# Binder mutations at a helix-and-loop site of a UPF0122 protein

A tryptophan with a lysine and leucines nearby marks the binding site on UPF0122 protein GXZ98_07900, from Bacillota. The site also takes in a short loop of glycines and leucines and its neighboring helices. The starting design was a helical minibinder of 91 residues.

Target sequence (possibly one domain of the protein): MENVVWMGLLYDFYGGLLTPKQQRVFGLYYLDNLSLAEIAEEEGTTRQAVHDLLQRTERLLAGWESKLGLVARYLQELEAVKEVKEAVEDLDRLRPADEQVVRGLARVRAALTRLFSVLELGSEEGPGTKTRELEVKSGDKGSGR

Starting binder: MPREPSLEEVKAAAKRFLSSGKARAAAEALAELMGFDIDDVTEEDVRRVGRLIHELNPEVSPEDGAVIARALFDRTRQLRREERKAREEAQ

A model of the two together, with the target as the first chain:
């Protein structure tokens, strides 16, 4: 898993336990893709101070994960659902003719859809927010500028 | 040497953040970890969480940790109440 994705998940779960300064600087770096220099200029501080704050914030988020385990549990649940979904797709590719089998597979797919929605639900009533950070932010954070 | 956040800054940050289901789940898991009912949070529960916040983030005093915890649980309880009301109206 890419570090940016992992940090985004930590922030999604535990960001409310950070100070406003930690939230703002972490968000600028990991969500808005600003460089350390850009954040330092915006915050009226140095690159080193921004770097140090980010490191402390990362350790703090890791500390909350060690106590609550919500990111790890979320990922395990998603993986399990993905495995079931793939197995159902494999059975569909066999093109079963038995009407009871076809109906059973449809019921499993409907249940998987509901389960996947529950696991990815945001509090804002929409499924659209739950995947944006996993897909949009993969990539170029390693440059750090 | 950033200044300590005001109560209003903490409340605004918590409100902005807790509109997501993941942040709400963290508040609920924290209540479960500490052994209290998220829908019936006492001031002692808030102080206990505030001390835990201080332990993990020593630059936040236990008192400021309690301010963060109160904002977190107040907002979470509000969202849970709104969700229950919406479900009742859909029935």
């Amino acid at each position: 898993m890419e570090n940016v994705v992992w940090m985004g998940l930590l922030y999604d779960f535990y960001g409310g336990l950070l100070t406003p300064k930690q939230q703002r600087v972490f968000g600028l770096y990991y969500l808005d893709n600003l460089s350390l220099a850009e954040i330092a200029e915006e915050e009226g501080t140095t690159r080193q101070a921004v770097h140090d704050l980010l490191q402390r914030t990362e350790r703090l988020l890791a500390g909350w994960e060690s106590k609550l385990g919500l990111v790890a549990r979320y990922l395990q649940e998603l993986e399990a659902v993905k495995e079931v979904k793939e197995a159902v797709e494999d059975l569909d590719r066999l093109r079963p003719a038995d009407e009871q089998v076809v109906r059973g597979l449809a019921r499993v797919r409907a249940a998987l859809t509901r389960l996947f929605s529950v696991l990815e639900l945001g509090s804002e009533e929409g499924p659209g927010t739950k995947t944006r950070e996993l897909e949009v932010k993969s990539g170029d954070k390693g440059s750090g500028r | 040497m950033p200044r300590e956040p005001s109560l209003e800054e903490v409340k605004a940050a918590a409100k902005r953040f807790l509109s997501s289901g993941k942040a709400r789940a963290a508040a609920e898991a924290l209540a479960e970890l500490m052994g209290f009912d998220i829908d019936d949070v006492t001031e002692e529960d808030v102080r206990r969480v505030g001390r835990l916040i201080h332990e993990l983030n020593p630059e936040v005093s236990p008192e400021d940790g309690a301010v963060i915890a109160r904002a977190l649980f107040d907002r979470t309880r509000q969202l849970r109440r709104e969700e229950r009301k919406a479900r009742e109206e859909a029935q």

All structures and binding effects here were computed, and none was measured. Each mutant was made from the running best, initially the starting design, and compared with it.

## The target's L17 loop and W64 face

The first mutation, I68A, shortened a residue in binder helix 4 that packed on the target's L17. Predicted binding came out far weaker than for the running best. Alanine only grazed target G16, suggesting that it was too short to reach across to the loop.

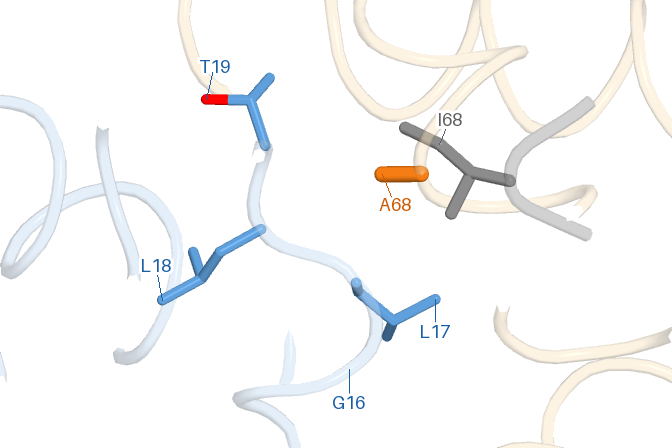
Binder mutation I68A beside target G16, L17, L18 and T19, with the old side chain gray, the new one orange and target residues blue. The close-ups each come from a single predicted structure, whose polar contacts are dashed; the text goes by what most predictions agree on, which may be fewer bonds.

L56Y replaced a helix 3 leucine that lay against the target's W64 and K67. This mutant was predicted to bind far worse. Tyrosine met target G63 and W64, the binder shifted, and binder L33 came off target L68. The ring may have fitted poorly where leucine had spanned the tryptophan and the lysine's hydrocarbon stem.

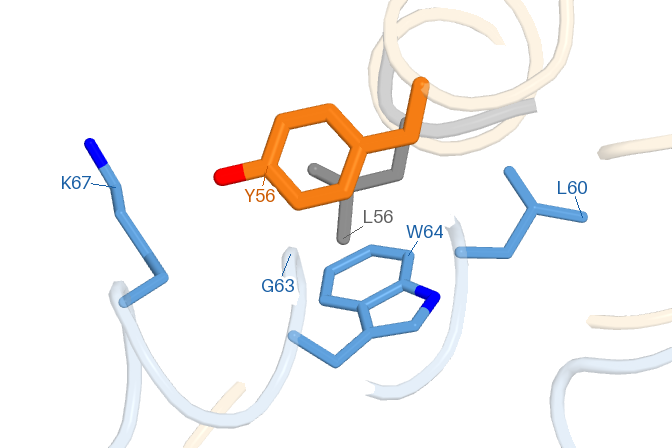
L56Y beside target L60, G63, W64 and K67.

## Binder helix 2 and the contacts around it

G21L and A23P came together in helix 2, where G21 brushed the target's G122 and A23 made a backbone hydrogen bond with target D12. Per the model, the pair severely impaired recognition. No reliable bound arrangement emerged. Proline lacks a backbone NH and leucine needs far more room than glycine, so either could have been responsible.

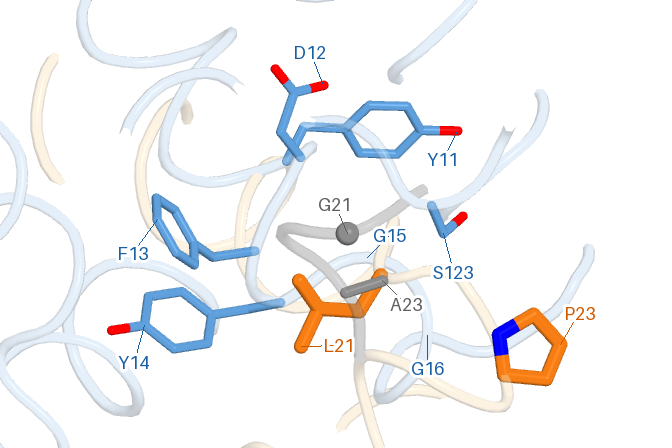
G21L and A23P, overlaid on the earlier design's pose, near target D12, F13, G15 and S123.

The next mutant combined S19Y, at a loop serine that grazed target S123, with K22Y, at a helix 2 lysine resting on target D12, F13 and Y74. Predicted affinity was badly compromised. Y19 only brushed target E125, while Y22 lay against target F13, L119, E120 and L121 and hydrogen-bonded to the E120 backbone. The binder moved, losing its A23 hydrogen bond, its L72 contact with target L17 and its E59 salt bridge to target R56. The new contacts apparently did not repay those losses.

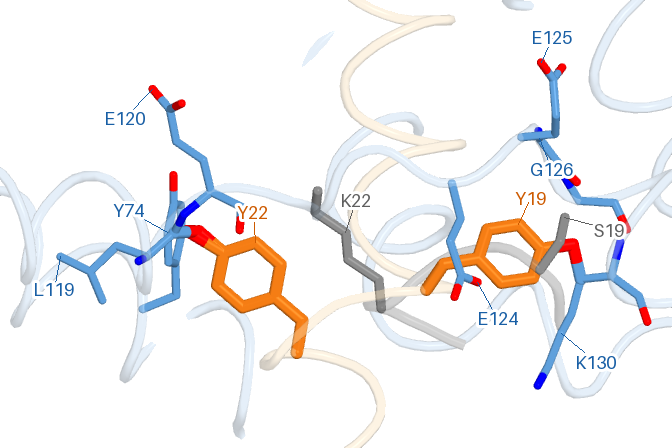
K22Y and S19Y near target Y74, L119, E120 and E125.

A29L enlarged a helix 2 alanine that sat against the target's L70. Computed binding came out far weaker, and the binder could not be placed with confidence. The likeliest explanation was that the helix approached too closely here to admit a leucine.

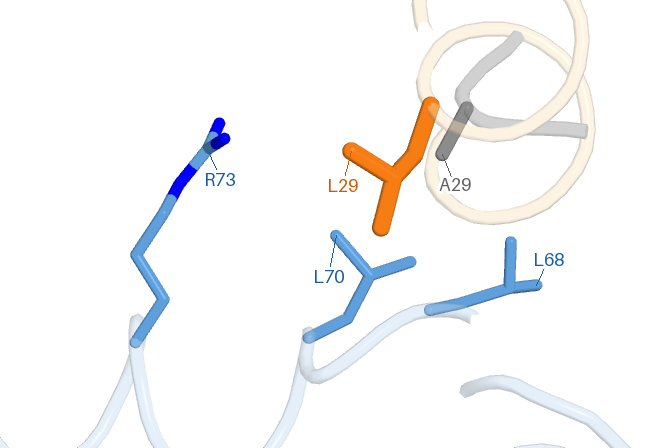
A29L, overlaid on the earlier design's pose, beside target L68, L70 and R73.

N57S changed a residue in the loop after helix 3 that touched target L60. The model had this mutant binding far worse. Serine still touched L60, but the binder shifted and its A23 lost the hydrogen bond to target D12. The local contacts did not explain so large an effect.

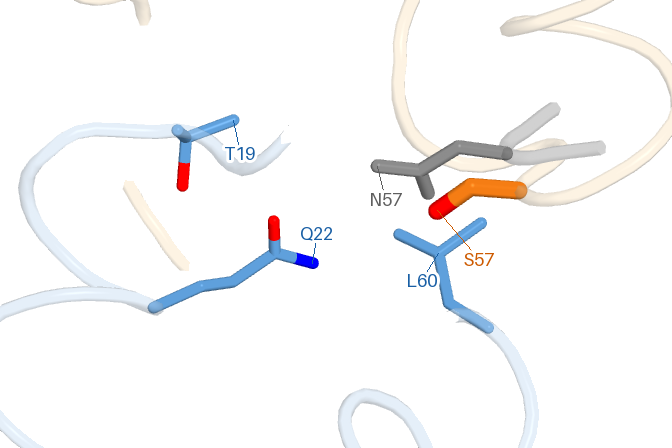
N57S beside target T19, Q22 and L60.

A23N and L56T together altered the alanine bonded to target D12 and the leucine lying on target W64 and K67. Per the model, recognition suffered greatly. N23 hydrogen-bonded to the backbone of target D12, F13 and G16, and T56 touched target L60 and W64 but not K67. Binder A25, A29 and L30 gained contacts with target F13, L68 and L17, respectively, while binder L33 lost target L68. Threonine may have covered the W64 face less well, but the mutations could not be judged separately.

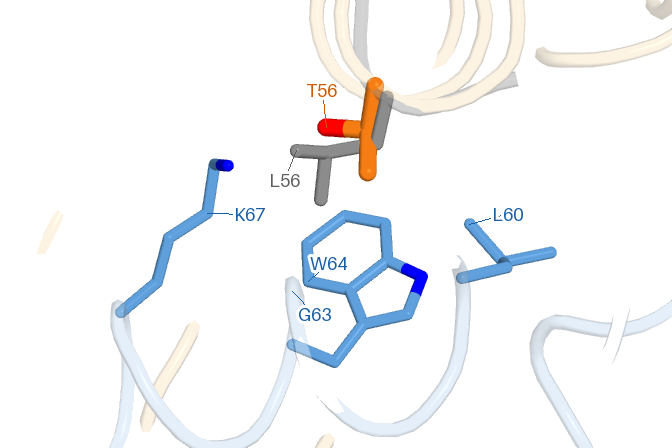
L56T beside target L60, G63, W64 and K67.

L30W put a tryptophan in place of the helix 2 leucine that packed on the target's W64. Predicted affinity fell steeply. No dependable complex was modelled, probably because the space beside W64 suited a leucine and could not hold a second indole ring.

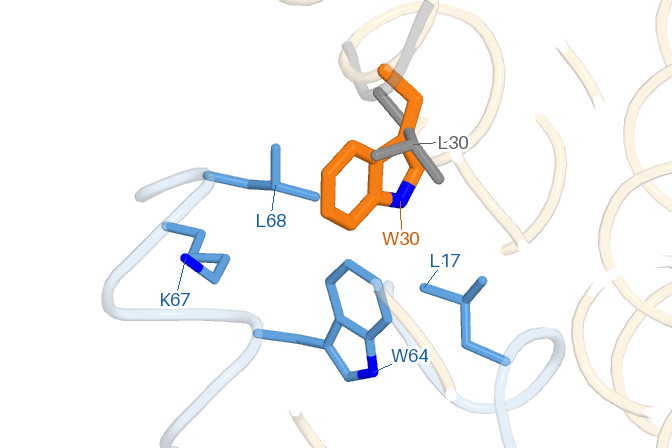
L30W, overlaid on the earlier design's pose, beside target L17, W64, K67 and L68.

## The target's glycine loop and nearby helices

S20L, at a loop serine that skimmed target D12 and G122, was paired with I68Q, at the isoleucine on target L17. Predicted binding came out about equal to the running best, and the pair was not kept. L20 made no lasting contact, while Q68 hydrogen-bonded to the backbone of target L18. The binder shifted, and its F17 left target Y11 and G15. Set against I68A, this suggested that reach mattered more than hydrophobicity at position 68, although S20L may have contributed.

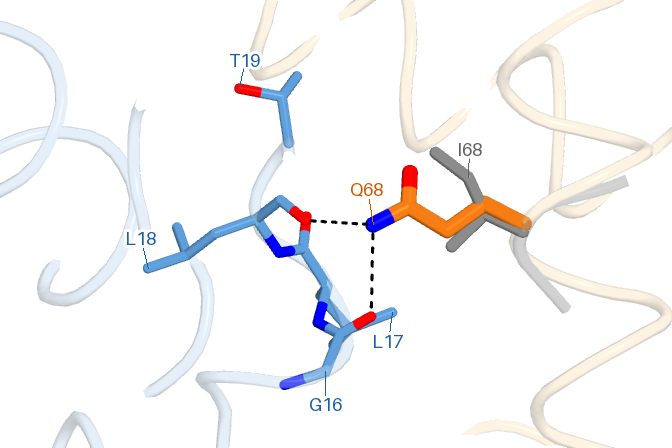
I68Q beside target G16, L17, L18 and T19.

R3S changed a residue near the binder's N-terminus with no stable target contact, and L72Y changed a helix 4 leucine that packed on target L17. This mutant was predicted to bind better and became the running best. S3 made no lasting contact either. Y72 rested on target G16 and L17 and hydrogen-bonded to the G16 backbone. The binder's A13 backbone and R16 gained hydrogen bonds to target Q23, and its A29 reached target L68, although the A23 bond to target D12 disappeared. Glycine leaves backbone accessible to a ring and its hydroxyl, so L72Y was the likelier cause, but it was not tested alone.

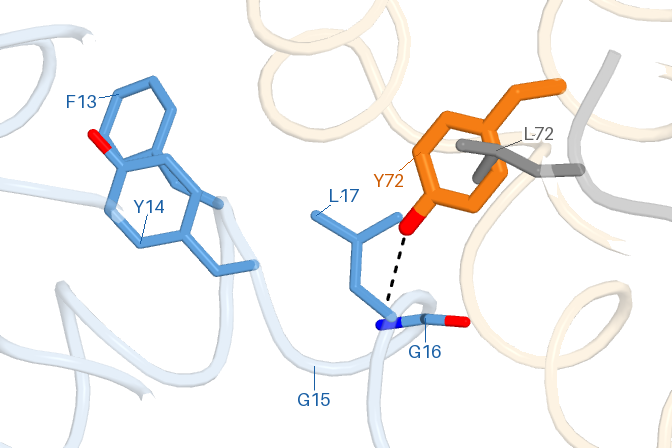
L72Y beside target F13, G15, G16 and L17.

F17T removed a helix 1 ring that now lay on target Y11, G15, G16 and Q23, and A25V enlarged a helix 2 alanine that grazed target F13 and L70. Per the model, recognition remained about the same, and the running best stood. T17 kept the glycine contacts and hydrogen-bonded to Q23, while V25 packed on F13 and L70. Binder A13 and R16 lost their bonds to Q23, and A29 left target L68. In exchange, binder A23, A26 and L30 engaged target D12, F13 and L17, respectively, so gains and losses may have cancelled.

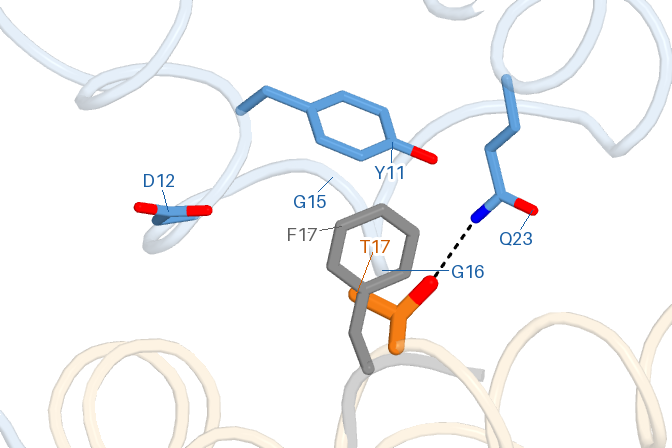
F17T beside target Y11, G15, G16 and Q23.

L52H replaced a helix 3 leucine on target W64 and K67, while Y72L removed the tyrosine on target G16 and L17. Predicted affinity was severely compromised. H52 kept both neighbors, but L72 touched only L17. The binder shifted, its P5 and A13 left target P20, and the A13 bond to target Q23 broke. Losing the tyrosine probably hurt, but the drop was larger than its arrival's gain would suggest, so a polar histidine beside W64 may have hurt too.

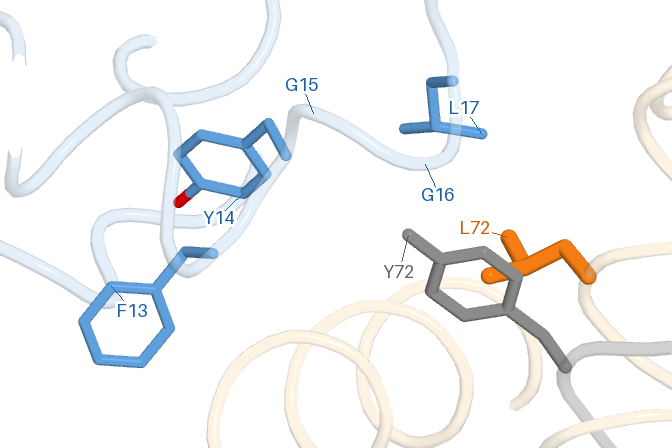
Y72L beside target F13, G15, G16 and L17.

A13V and F17Y both lay in helix 1. A13 touched target P20 and bonded through its backbone to target Q23, and F17 covered target Y11, G15, G16 and Q23. With this pair, computed binding came out weaker. V13 packed on P20 and Q23 without the hydrogen bond, while Y17 kept the ring's contacts and added a bond to Y11. Binder A23 regained its bond to target D12, and binder L56 reached target L60 and G63. However, binder A29 and L30 left target L68, and Y72 lost its bond to target G16. The added bulk may have eased the binder off those contacts.

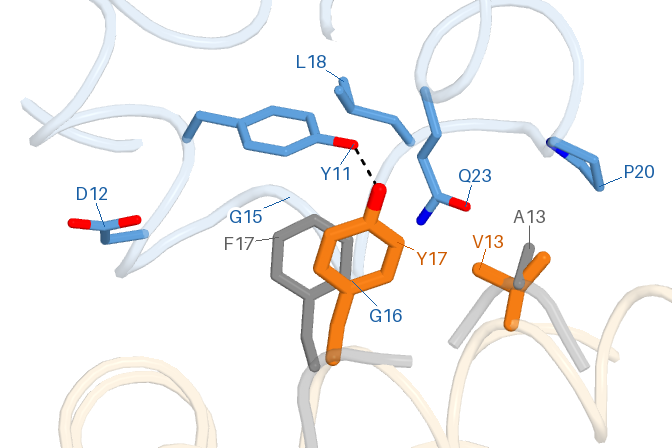
F17Y and A13V beside target Y11, G15, G16, P20 and Q23.

## Around the W64, D12 and T19 patches of the target

L52R brought a positive charge to the helix 3 position lying on target W64 and K67. This mutant was predicted to bind far worse, with no convincing placement on the target. Arginine may have been repelled by K67, and, like histidine, it offered a more polar surface to W64 than leucine did.

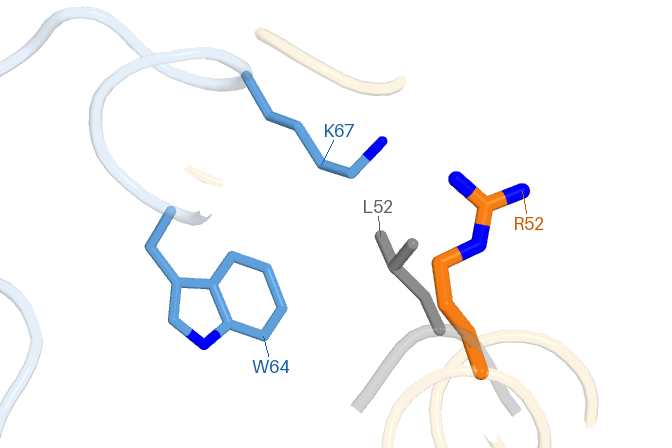
L52R, overlaid on the earlier design's pose, beside target W64 and K67.

A23N was then tried alone, at an alanine that by now only brushed target D12 and F13. Per the model, it greatly impaired recognition. Asparagine hydrogen-bonded to the backbone of target D12 and G16, but binder A13 and Y72 lost their bonds to target Q23 and G16, and binder A29 left target L68. Competition with Y72 for G16 was possible, but would not explain the earlier A23N mutant, which lacked that tyrosine. Crowding near the target backbone would fit both, and A23P as well.

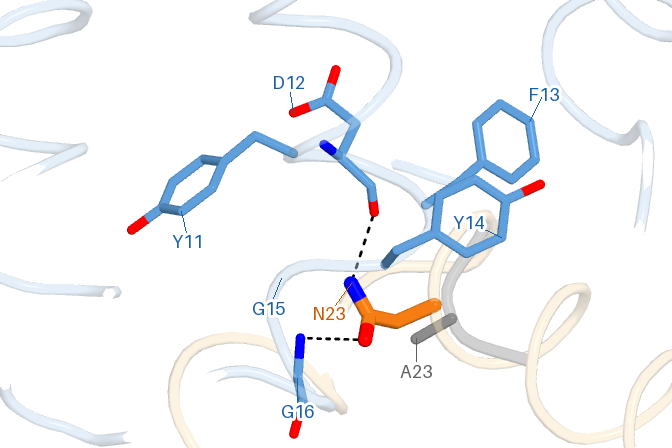
A23N beside target D12, F13, G15 and G16.

F17I and K22M replaced the ring on target Y11, G15, G16 and Q23 and the lysine on target D12, F13 and Y74. Predicted affinity dropped sharply. I17 held no stable contact, whereas M22 kept the lysine's neighbors without its charge. The binder moved, bringing its L30, E59 and I68 against target L17, R56 and T19, respectively, while its P5 and A13 left target P20 and the A13 bond to target Q23 broke. Either the disengaged helix 1 or the missing charge near D12 could have accounted for the loss.

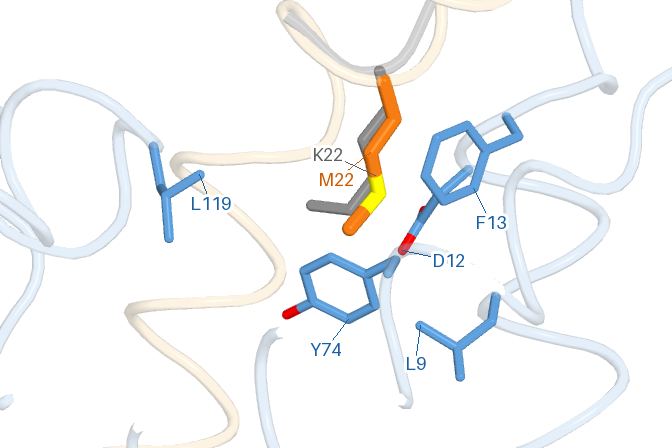
K22M beside target D12, F13, Y74 and L119.

V60F enlarged a valine in the loop after helix 3 that only skimmed target T19. Predicted binding came out stronger, and this mutant became the running best. Phenylalanine packed on target L17, L18 and T19, probably covering loop surface that valine could not reach. As the only mutation, it could be credited with the gain.

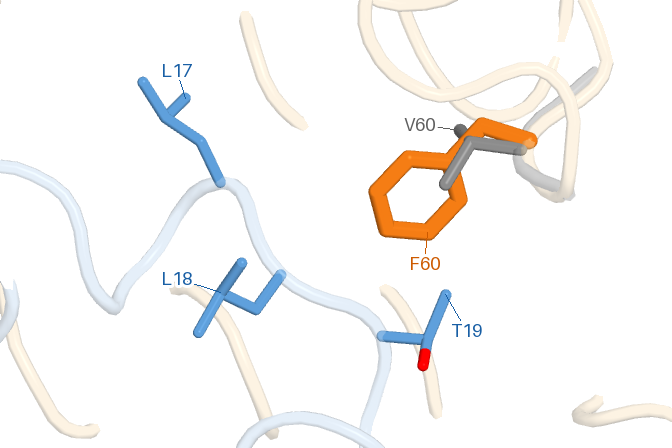
V60F beside target L17, L18 and T19.

## What this target wants

The best design overall carried R3S, L72Y and V60F. It was predicted to bind better than the starting design, and its interface was modelled with confidence.

Final binder: MPSEPSLEEVKAAAKRFLSSGKARAAAEALAELMGFDIDDVTEEDVRRVGRLIHELNPEFSPEDGAVIARAYFDRTRQLRREERKAREEAQ

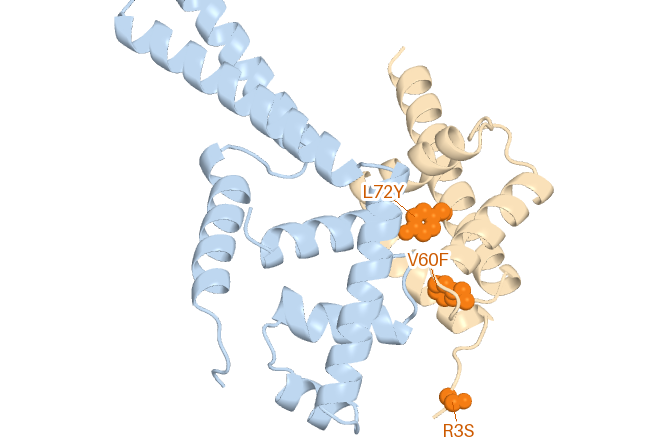
The whole final complex, with the target pale blue, the binder pale orange and side chains that differ from the start as orange spheres.

The predictions favored aromatic side chains on the target's G15–T19 loop. Binder F60 covered L17 through T19 and had the clearest support, while binder Y72 combined packing with a hydrogen bond to the G16 backbone. Binder F17 covered the glycines, although threonine was tolerated there alongside A25V. Position 68 appeared to need more reach than alanine offered.

On the target's W64, K67 and L68 face, the predictions favored medium-sized aliphatic side chains, supplied by binder L30, L33, L52, I53 and L56. Every mutant that replaced L30, L52 or L56 fared far worse, so larger rings, polar groups and positive charge looked like poor choices there. Alanine was preferred at binder positions 23 and 29, where space seemed tight.

Around these patches, the predictions favored keeping binder K22 against target D12, F13 and Y74, binder A13 and R16 bonded to target Q23, and binder N57, which in the final complex bonded to target Q22. Binder E59 paired with target R56, but was never mutated. New hydrogen bonds alone were a poor guide to predicted binding, since several mutants that gained them lost established contacts elsewhere and fared worse.